Sequence variants of a minibinder against NreC

The target was the oxygen regulatory protein NreC from the PVC group.

Target sequence: MAETIRIAIIEDNKNYAVSLEKMLLISEGLSCSVIYRSAEECMDNMYGDELIRTDIILLDLQLPGKSGLMLAPILRQNYPDTGILVLTQNDDYLATLEAIRLGAAGYILKRSSIADIRNAIREVYEGGCVIDPQLSRLVLNALDSTDFPKKNPLTKRERQVLELLAMGYIKKEVADKLNLSYRTITQYSEIIYKKLQVPNTTAAVAAAIRKGLI

Starting binder: SEEEEIAREQKEVQELRKQIIAKKPSAKDKADQLIDEWDASPSPNAYKALIIILKVLLEPVSQ

Folding the sequences together gives this model.
């Protein structure tokens, strides 16, 4: 049980990769099994002995060619017991959110101290999860962004149309209130029916209320 | 097992949600939005990450 934690590094920046390798060499109980400089290089060696025996993968999301974000689910599928620790920059917070959703075990900044990186490796190896607090705050702030993906199937305009129909307005009145044509409201209604998989306005209102969409 | 771990983590998420509503009611909508957006890829690591991020909402505002 006093086993060496074997670590693969996927990082295109030579100076940073060498710094990580040196950190592993001086750290008790840690070793570097392999370094890949691109997602493609990792994929070309996906079934190699180096990855099979790897406990933790240090993954840079910003790789040349294919991104580290595309690589993460492939690694999870092929090596489900291997922990993925993402190393990232502040400006990658949306990519970091996607990596979290895909099930990476840790998320830290590249400028983190050697001690913080070692502690993150050990935490992930022991089955925990680590997220740099600055990245956590960036994710929370991103929820206020119009770019943040949401699961509500209705657009803002579609919801406005349906809310007015739910209040009892006929389509002509909805058109007048929204300053749109009757034809446009009919088109919105058809889109809403399709998205909610219902045949008419009455069913759409009932479905939307049951699902909390309006 | 993985299923048991996910179930424990889901319960912890709901307890955190209750704490947020009680202690920081202005954060309720943000917490609910985050939880709703999180179930796209259920795994123990994803729920552990969600728990860590939700706990940030309970921290005092230092700004």
């Amino acid at each position: 049980m006093a086993e060496t934690i074997r670590i693969a590094i996927i990082e295109d920046n030579k100076n940073y990769a060498v710094s990580l390798e040196k950190m592993l060499l001086i750290s008790e109980g840690l070793s570097c099994s392999v370094i890949y400089r691109s997602a493609e290089e990792c994929m070309d060696n996906m079934y190699g002995d180096e990855l099979i025996r790897t406990d933790i993968i240090l993954l840079d999301l910003q790789l040349p060619g294919k991104s580290g974000l595309m690589l993460a689910p492939i690694l999870r599928q092929n090596y489900p017991d291997t922990g993925i620790l993402v190393l990232t920059q502040n400006d990658d917070y949306l990519a970091t959110l996607e990596a979290i959703r895909l099930g990476a075990a840790g998320y830290i900044l590249k400028r983190s101290s050697i001690a913080d990186i070692r502690n993150a490796i050990r935490e992930v190896y022991e089955g925990g999860c680590v997220i740099d607090p600055q990245l956590s705050r960036l994710v929370l702030n991103a929820l206020d962004s119009t770019d943040f993906p949401k699961k509500n199937p209705l657009t803002k305009r579609e919801r406005q149309v349906l809310e007015l129909l739910a209040m009892g307005y006929i389509k002509k009145e909805v058109a007048d209130k929204l300053n749109l044509s009757y034809r446009t409201i009919t088109q919105y209604s058809e889109i809403i029916y399709k998205k909610l998989q219902v045949p008419n306005t009455t069913a759409a209102v009932a479905a939307a209320i049951r699902k909390g969409l309006i | 097992s993985e299923e048991e771990e996910i179930a424990r983590e889901q319960k912890e998420v709901q307890e955190l949600r209750k704490q947020i509503i009680a202690k920081k009611p202005s954060a309720k909508d943000k917490a609910d939005q985050l939880i709703d957006e999180w179930d796209a890829s259920p795994s123990p690591n994803a729920y552990k990450a969600l728990i860590i991020i939700l706990k940030v909402l309970l921290e005092p505002v230092s700004q």

Every structure and every change in binding described here was computed, and none was measured.

The first design put methionine in place of the binder's Ile53 and phenylalanine in place of Val56, both on helix 3. Ile53 had rested against the target's Ile131, Ser136 and Leu140, and Val56 against Arg137 and Leu140. The pair made no real difference to predicted complex formation, so the starting binder remained the baseline. Met53 additionally reached the target's Val139, and Phe56 its Pro133 and Ser136. This patch apparently tolerated larger hydrophobic side chains without rewarding them.

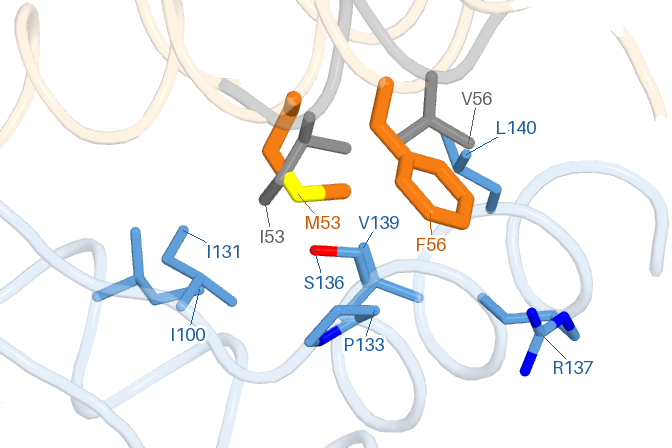
Methionine at 53 and phenylalanine at 56 near the target's Ile131, Arg137 and Leu140, with old side chains gray, new ones orange and target residues blue. Throughout, dashed lines are the polar contacts of just the one model drawn; the discussion ignores those that don't recur across predictions.

Next came isoleucine in place of Ala49, a helix 3 residue that only grazed the target's Ile100, Cys129 and Ile131. Predicted engagement with the target held steady, and the baseline was kept. Ile49 settled against the target's Ile100, Tyr107 and Cys129, but filling that space seemed insufficient by itself.

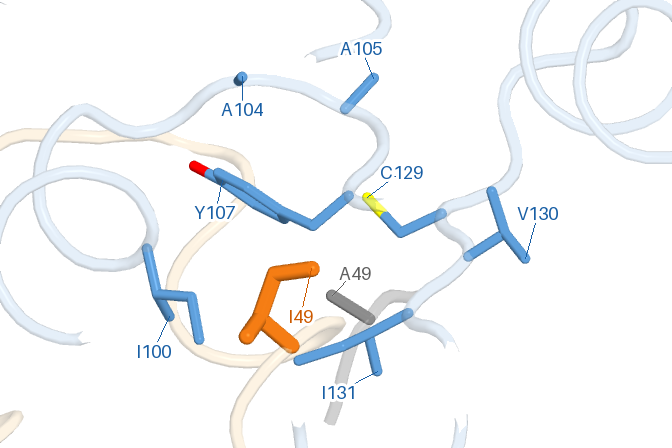
Isoleucine in place of Ala49, among the target's Ile100, Tyr107 and Cys129.

Asparagine in place of Lys30, on helix 2, was paired with serine in place of Val56. Lys30 had formed a salt bridge with the target's Asp144 and lain along Leu140 and Leu143, while Val56 covered Arg137 and Leu140. The complex was predicted to form less readily, and both mutations were dropped. No reliable bound arrangement emerged, though giving up a charge pair and some hydrophobic cover was a plausible cause.

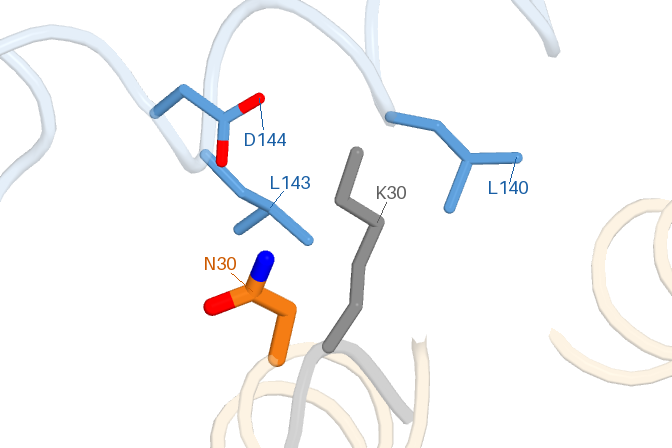
Asparagine in place of Lys30, overlaid on the earlier pose beside the target's Leu140, Leu143 and Asp144.

Isoleucine in place of Ala49 returned, now with leucine in place of Glu37 on helix 2. The alanine had made little contact, whereas Glu37 had a salt bridge to the target's Arg101 and touched Phe148 and Lys150. This form outperformed the baseline in the predictions and replaced it. Leu37 met the target's Phe148 and Lys151 and hydrogen-bonded through its backbone to Arg101. Ile49 nestled among the target's Ile100, Tyr107, Cys129, Val130 and Ile131. Since Ile49 alone had changed little, the gain probably needed the nonpolar Leu37, either by itself or in partnership.

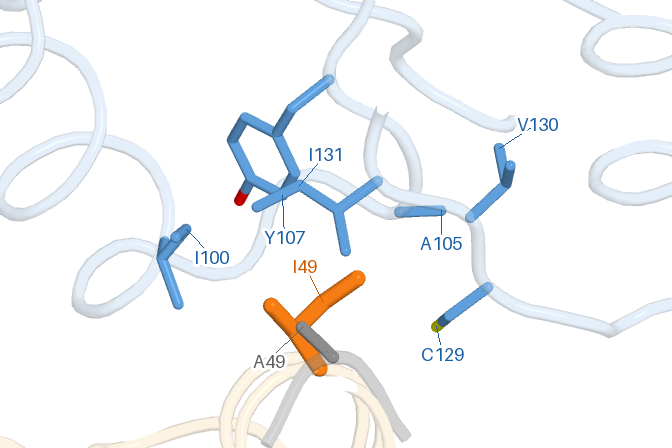
Isoleucine in place of Ala49, with the target's Ile100, Tyr107, Val130 and Ile131.

The following design had tyrosine in place of Ile49 and tryptophan in place of Ile52. Both isoleucines, a helical turn apart, had leaned on the target's Cys129 and Ile131. Binding was predicted to be far poorer, and the baseline stood. The binder could not be placed with confidence, perhaps because two bulky rings overcrowded a close-fitting surface.

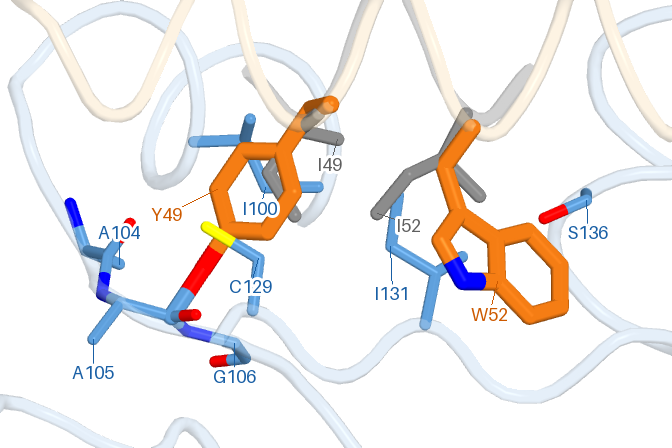
Tyrosine at 49 and tryptophan at 52, near the target's Ile100, Cys129 and Ile131.

Arginine in place of Glu2 was combined with asparagine in place of Ile49. Glu2, on helix 1, had only brushed the target's Arg76, while Ile49 occupied the patch around Ile100 and Ile131. The predictions indicated that binding would be compromised, so neither was kept. Arg2 found no lasting partner. Asn49 hydrogen-bonded to the target's Tyr107 and the backbone of Ile100 and Ala104, but lost Cys129 and Val130. Those bonds may not have repaid the cost of pulling an amide out of water into a greasy site.

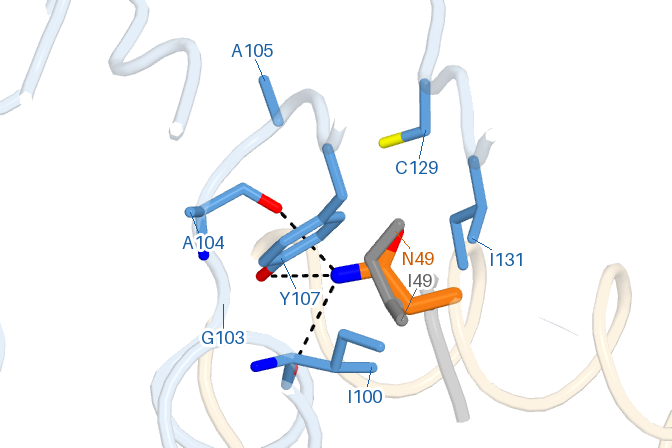
Asparagine in place of Ile49, beside the target's Ile100, Ala104 and Tyr107.

Another design put asparagine in place of both Lys30 and Asp39 on helix 2. These had formed salt bridges with the target's Asp144 and Arg159, respectively. The predicted consequence for complex formation was a loss, leaving the baseline unchanged. Asn30 still touched the target's Leu143, but Asn39 made no stable contact. Removing the charge pairs probably explained the decline, although their shares could not be separated.

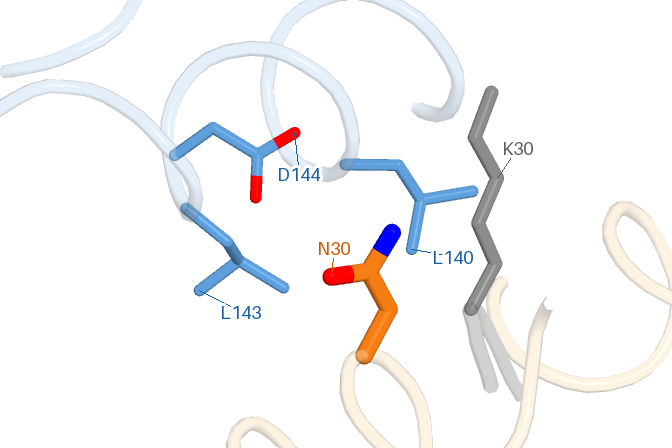
Asparagine in place of Lys30, facing the target's Leu143 and Asp144.

Histidine in place of Glu2 came with valine in place of the loop residue Pro42. The old residues had skimmed the target's Arg76 and Arg101, respectively. Modelled engagement stayed about level, and the baseline was retained. Neither new side chain held on to the target, suggesting that these peripheral positions contributed little.

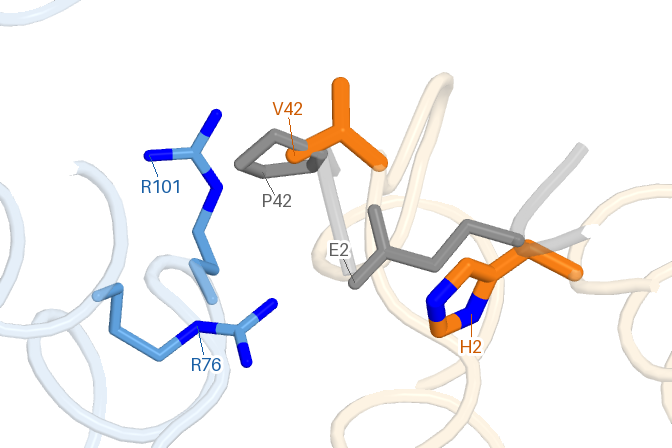
Valine at 42 and histidine at 2, with the target's Arg101 and Arg76.

Leucine then went in place of Asn45 and glutamine in place of Glu59, toward opposite ends of helix 3. Asn45 had hydrogen-bonded to the backbone of the target's Gly103 and sat against Ala105 and Cys129, while Glu59 hardly reached Arg137. The complex was expected to form much less readily, and the pair was discarded. There was no trustworthy pose to inspect, but leucine's side chain could not have made the bond to Gly103, which may have been an important anchor.

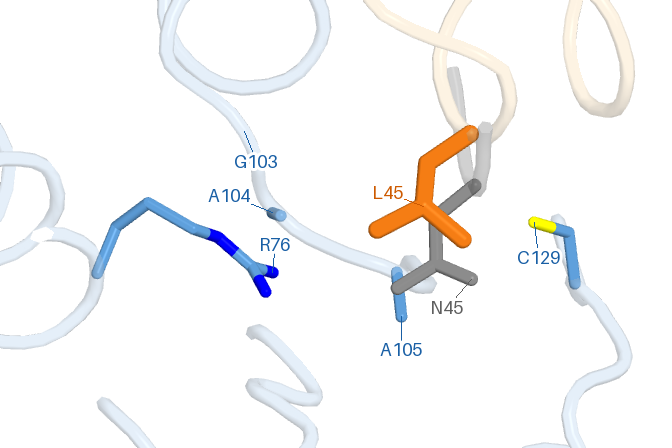
Leucine in place of Asn45, near the target's Gly103, Ala105 and Cys129.

The next design used valine in place of Trp38, on helix 2, and glutamine in place of Ile52. Trp38 had covered the target's Leu97 and Ile100, and Ile52 its Cys129 and Ile131. This form was predicted to perform better and became the baseline. Val38 scarcely reached the target's Ile100, whereas Gln52 hydrogen-bonded to the backbone of Cys129 and Ile131 and lay against Val130 and Ile131. An amide can both donate and accept hydrogen bonds, which likely suited this target loop, though removing the tryptophan might also have helped.

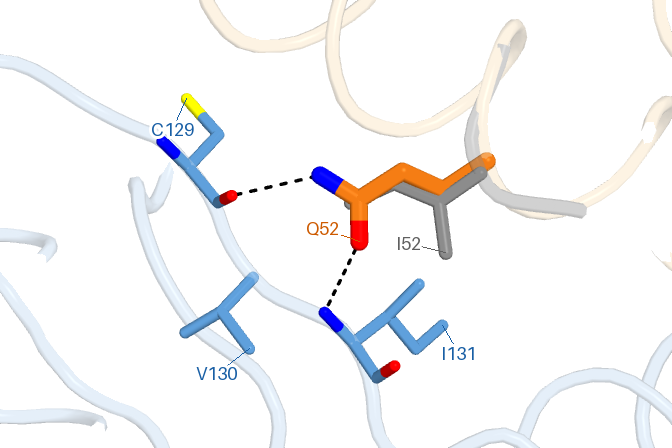
Glutamine in place of Ile52, along the target's Cys129, Val130 and Ile131.

Lysine in place of Asn45 was tried with tryptophan in place of Ile53. Asn45 had kept its bond to the target's Gly103, and Ile53 its seat on Ile131, Ser136 and Leu140. Computed binding was far poorer, so the baseline held. With no dependable pose, the cause was uncertain: the long, charged lysine may have fitted badly against the target loop, or the tryptophan may have been too large.

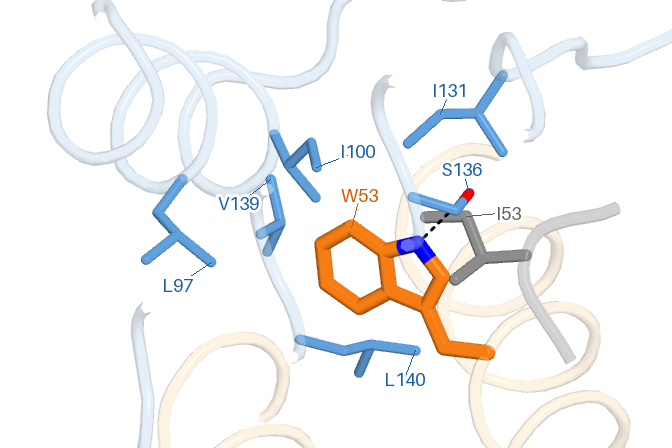
Tryptophan in place of Ile53, among the target's Ile131, Ser136 and Leu140.

Alanine in place of Ser43 accompanied asparagine in place of Gln52. Ser43, in the binder's loop, had lightly touched the target's Gly103, while Gln52 bridged the backbone of Cys129 and Ile131. According to the predictions, binding would suffer, and both were set aside. Ala43 made only glancing contacts. Asn52 kept the bond to the target's Cys129 but lost its hold on Val130 and Ile131. One carbon shorter than glutamine, it probably could not span the same stretch.

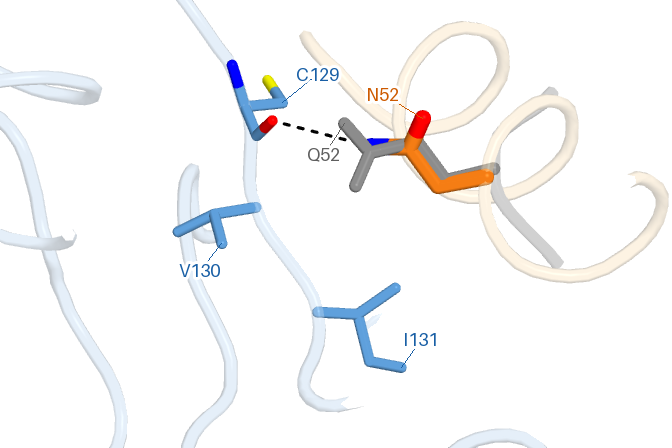
Asparagine in place of Gln52, beside the target's Cys129, Val130 and Ile131.

Tryptophan in place of the loop residue Ser41 was joined by methionine in place of Ile49. Ser41 had just reached the target's Arg101, and Ile49 had filled the space by Ile100, Tyr107 and Ile131. The result was a predicted loss in complex formation, and neither mutation went forward. Trp41 spread over the target's Arg101, Arg159 and Glu163, and Met49 kept isoleucine's partners, though the binder's Gln52 slipped off Val130. These contacts did not clearly explain the decline.

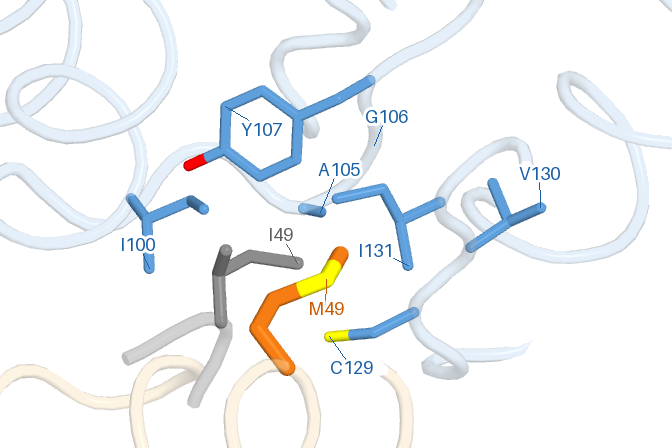
Methionine in place of Ile49, among the target's Ile100, Tyr107 and Ile131.

On helix 2, asparagine went in place of Asp29 and arginine in place of Leu34. Asp29 had no regular partner, while Leu34 rested on the target's Leu143. Predicted engagement weakened, so the baseline stayed. Arg34 lay against the target's Leu140 and Leu143 and hydrogen-bonded to the backbone of Val139 and Leu140. Placing a charge among leucines may have cost more than those bonds returned.

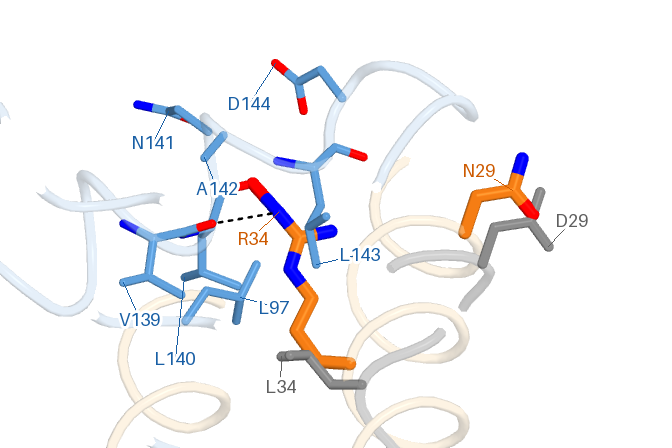
Arginine at 34 and asparagine at 29, near the target's Val139, Leu140 and Leu143.

A single mutation put phenylalanine in place of Gln33, a helix 2 residue that by then only grazed the target's Leu143. The complex was predicted to form more readily, and this became the baseline. Phe33 pressed against the target's Leu143 and Phe148, and the binder's Lys30 fitted more closely against Asp144. The ring likely matched these nonpolar neighbors better than the amide had.

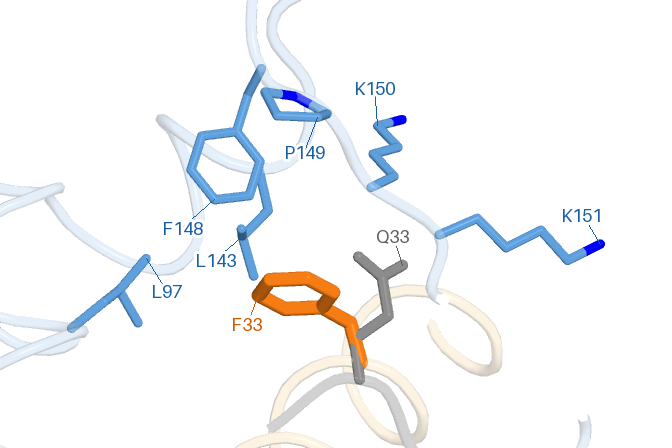
Phenylalanine in place of Gln33, next to the target's Leu143 and Phe148.

On helix 3, phenylalanine in place of Leu57 was paired with methionine in place of Pro60. Leu57 had touched the target's Leu140, while Pro60 had no persistent contact. This form did better than the baseline in the predictions, and both mutations were kept. Phe57 stayed on the target's Leu140, Met60 reached Arg137 and Leu140, and Lys30 gained a hydrogen bond to Leu140's backbone. Wider hydrophobic cover may have helped, as may removing a proline from the helix.

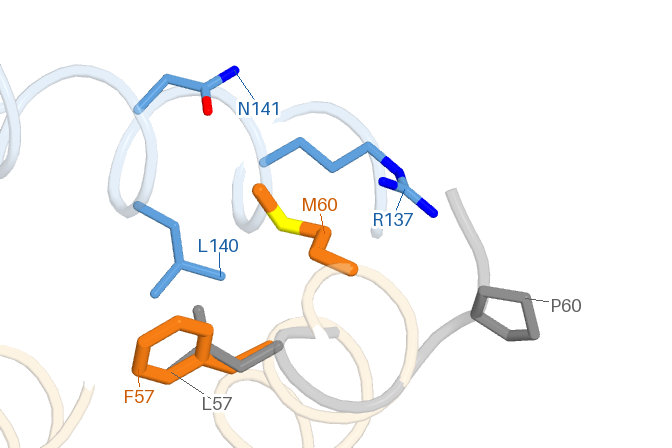
Methionine at 60 and phenylalanine at 57 by the target's Arg137 and Leu140, with the old binder overlaid on the new pose.

That design was the best overall, with a confidently modelled interface and predicted binding far better than the starting binder's. It carried Phe33, Leu37, Val38, Ile49, Gln52, Phe57 and Met60.

Final binder: SEEEEIAREQKEVQELRKQIIAKKPSAKDKADFLIDLVDASPSPNAYKILIQILKVFLEMVSQ

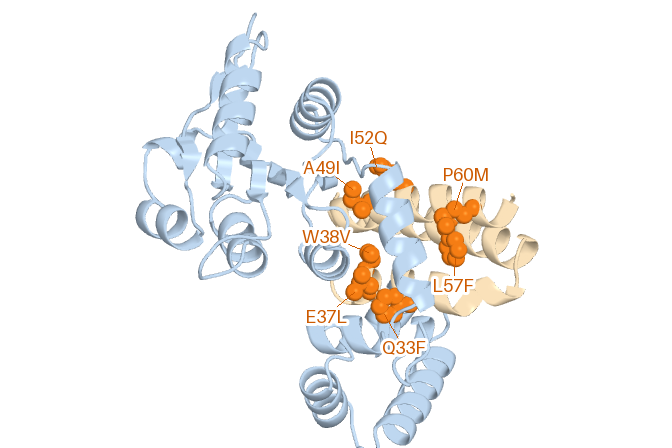
The whole final complex, with the target pale blue, the binder pale orange and side chains that differ from the start as orange spheres.

The predictions favored a largely hydrophobic face on binder helices 2 and 3. On helix 2, that meant an aromatic ring at 33 against the target's Leu143 and Phe148, leucine at 34 against Leu143, and leucine at 37 by Leu97 and Arg101. On helix 3, it meant isoleucine at 49 between the target's Ile100 and Ile131, and nonpolar side chains at 53, 56, 57 and 60 around Leu140. The favored polar residues had specific partners on the target: lysine at 30 for Asp144, asparagine at 45 for the Gly103 backbone, and glutamine at 52 for the backbone of Cys129 and Ile131.

The predictions disfavored designs with large aromatics at binder positions 49, 52 or 53, asparagine or methionine at 49, a shorter amide at 52, arginine at 34, serine at 56, or replacements for Lys30 or Asn45. Each of those came with a second mutation, so individual blame remained an inference. Extra contacts alone did not ensure better predicted binding, which seemed to depend on each side chain's size and polarity suiting the surface it faced.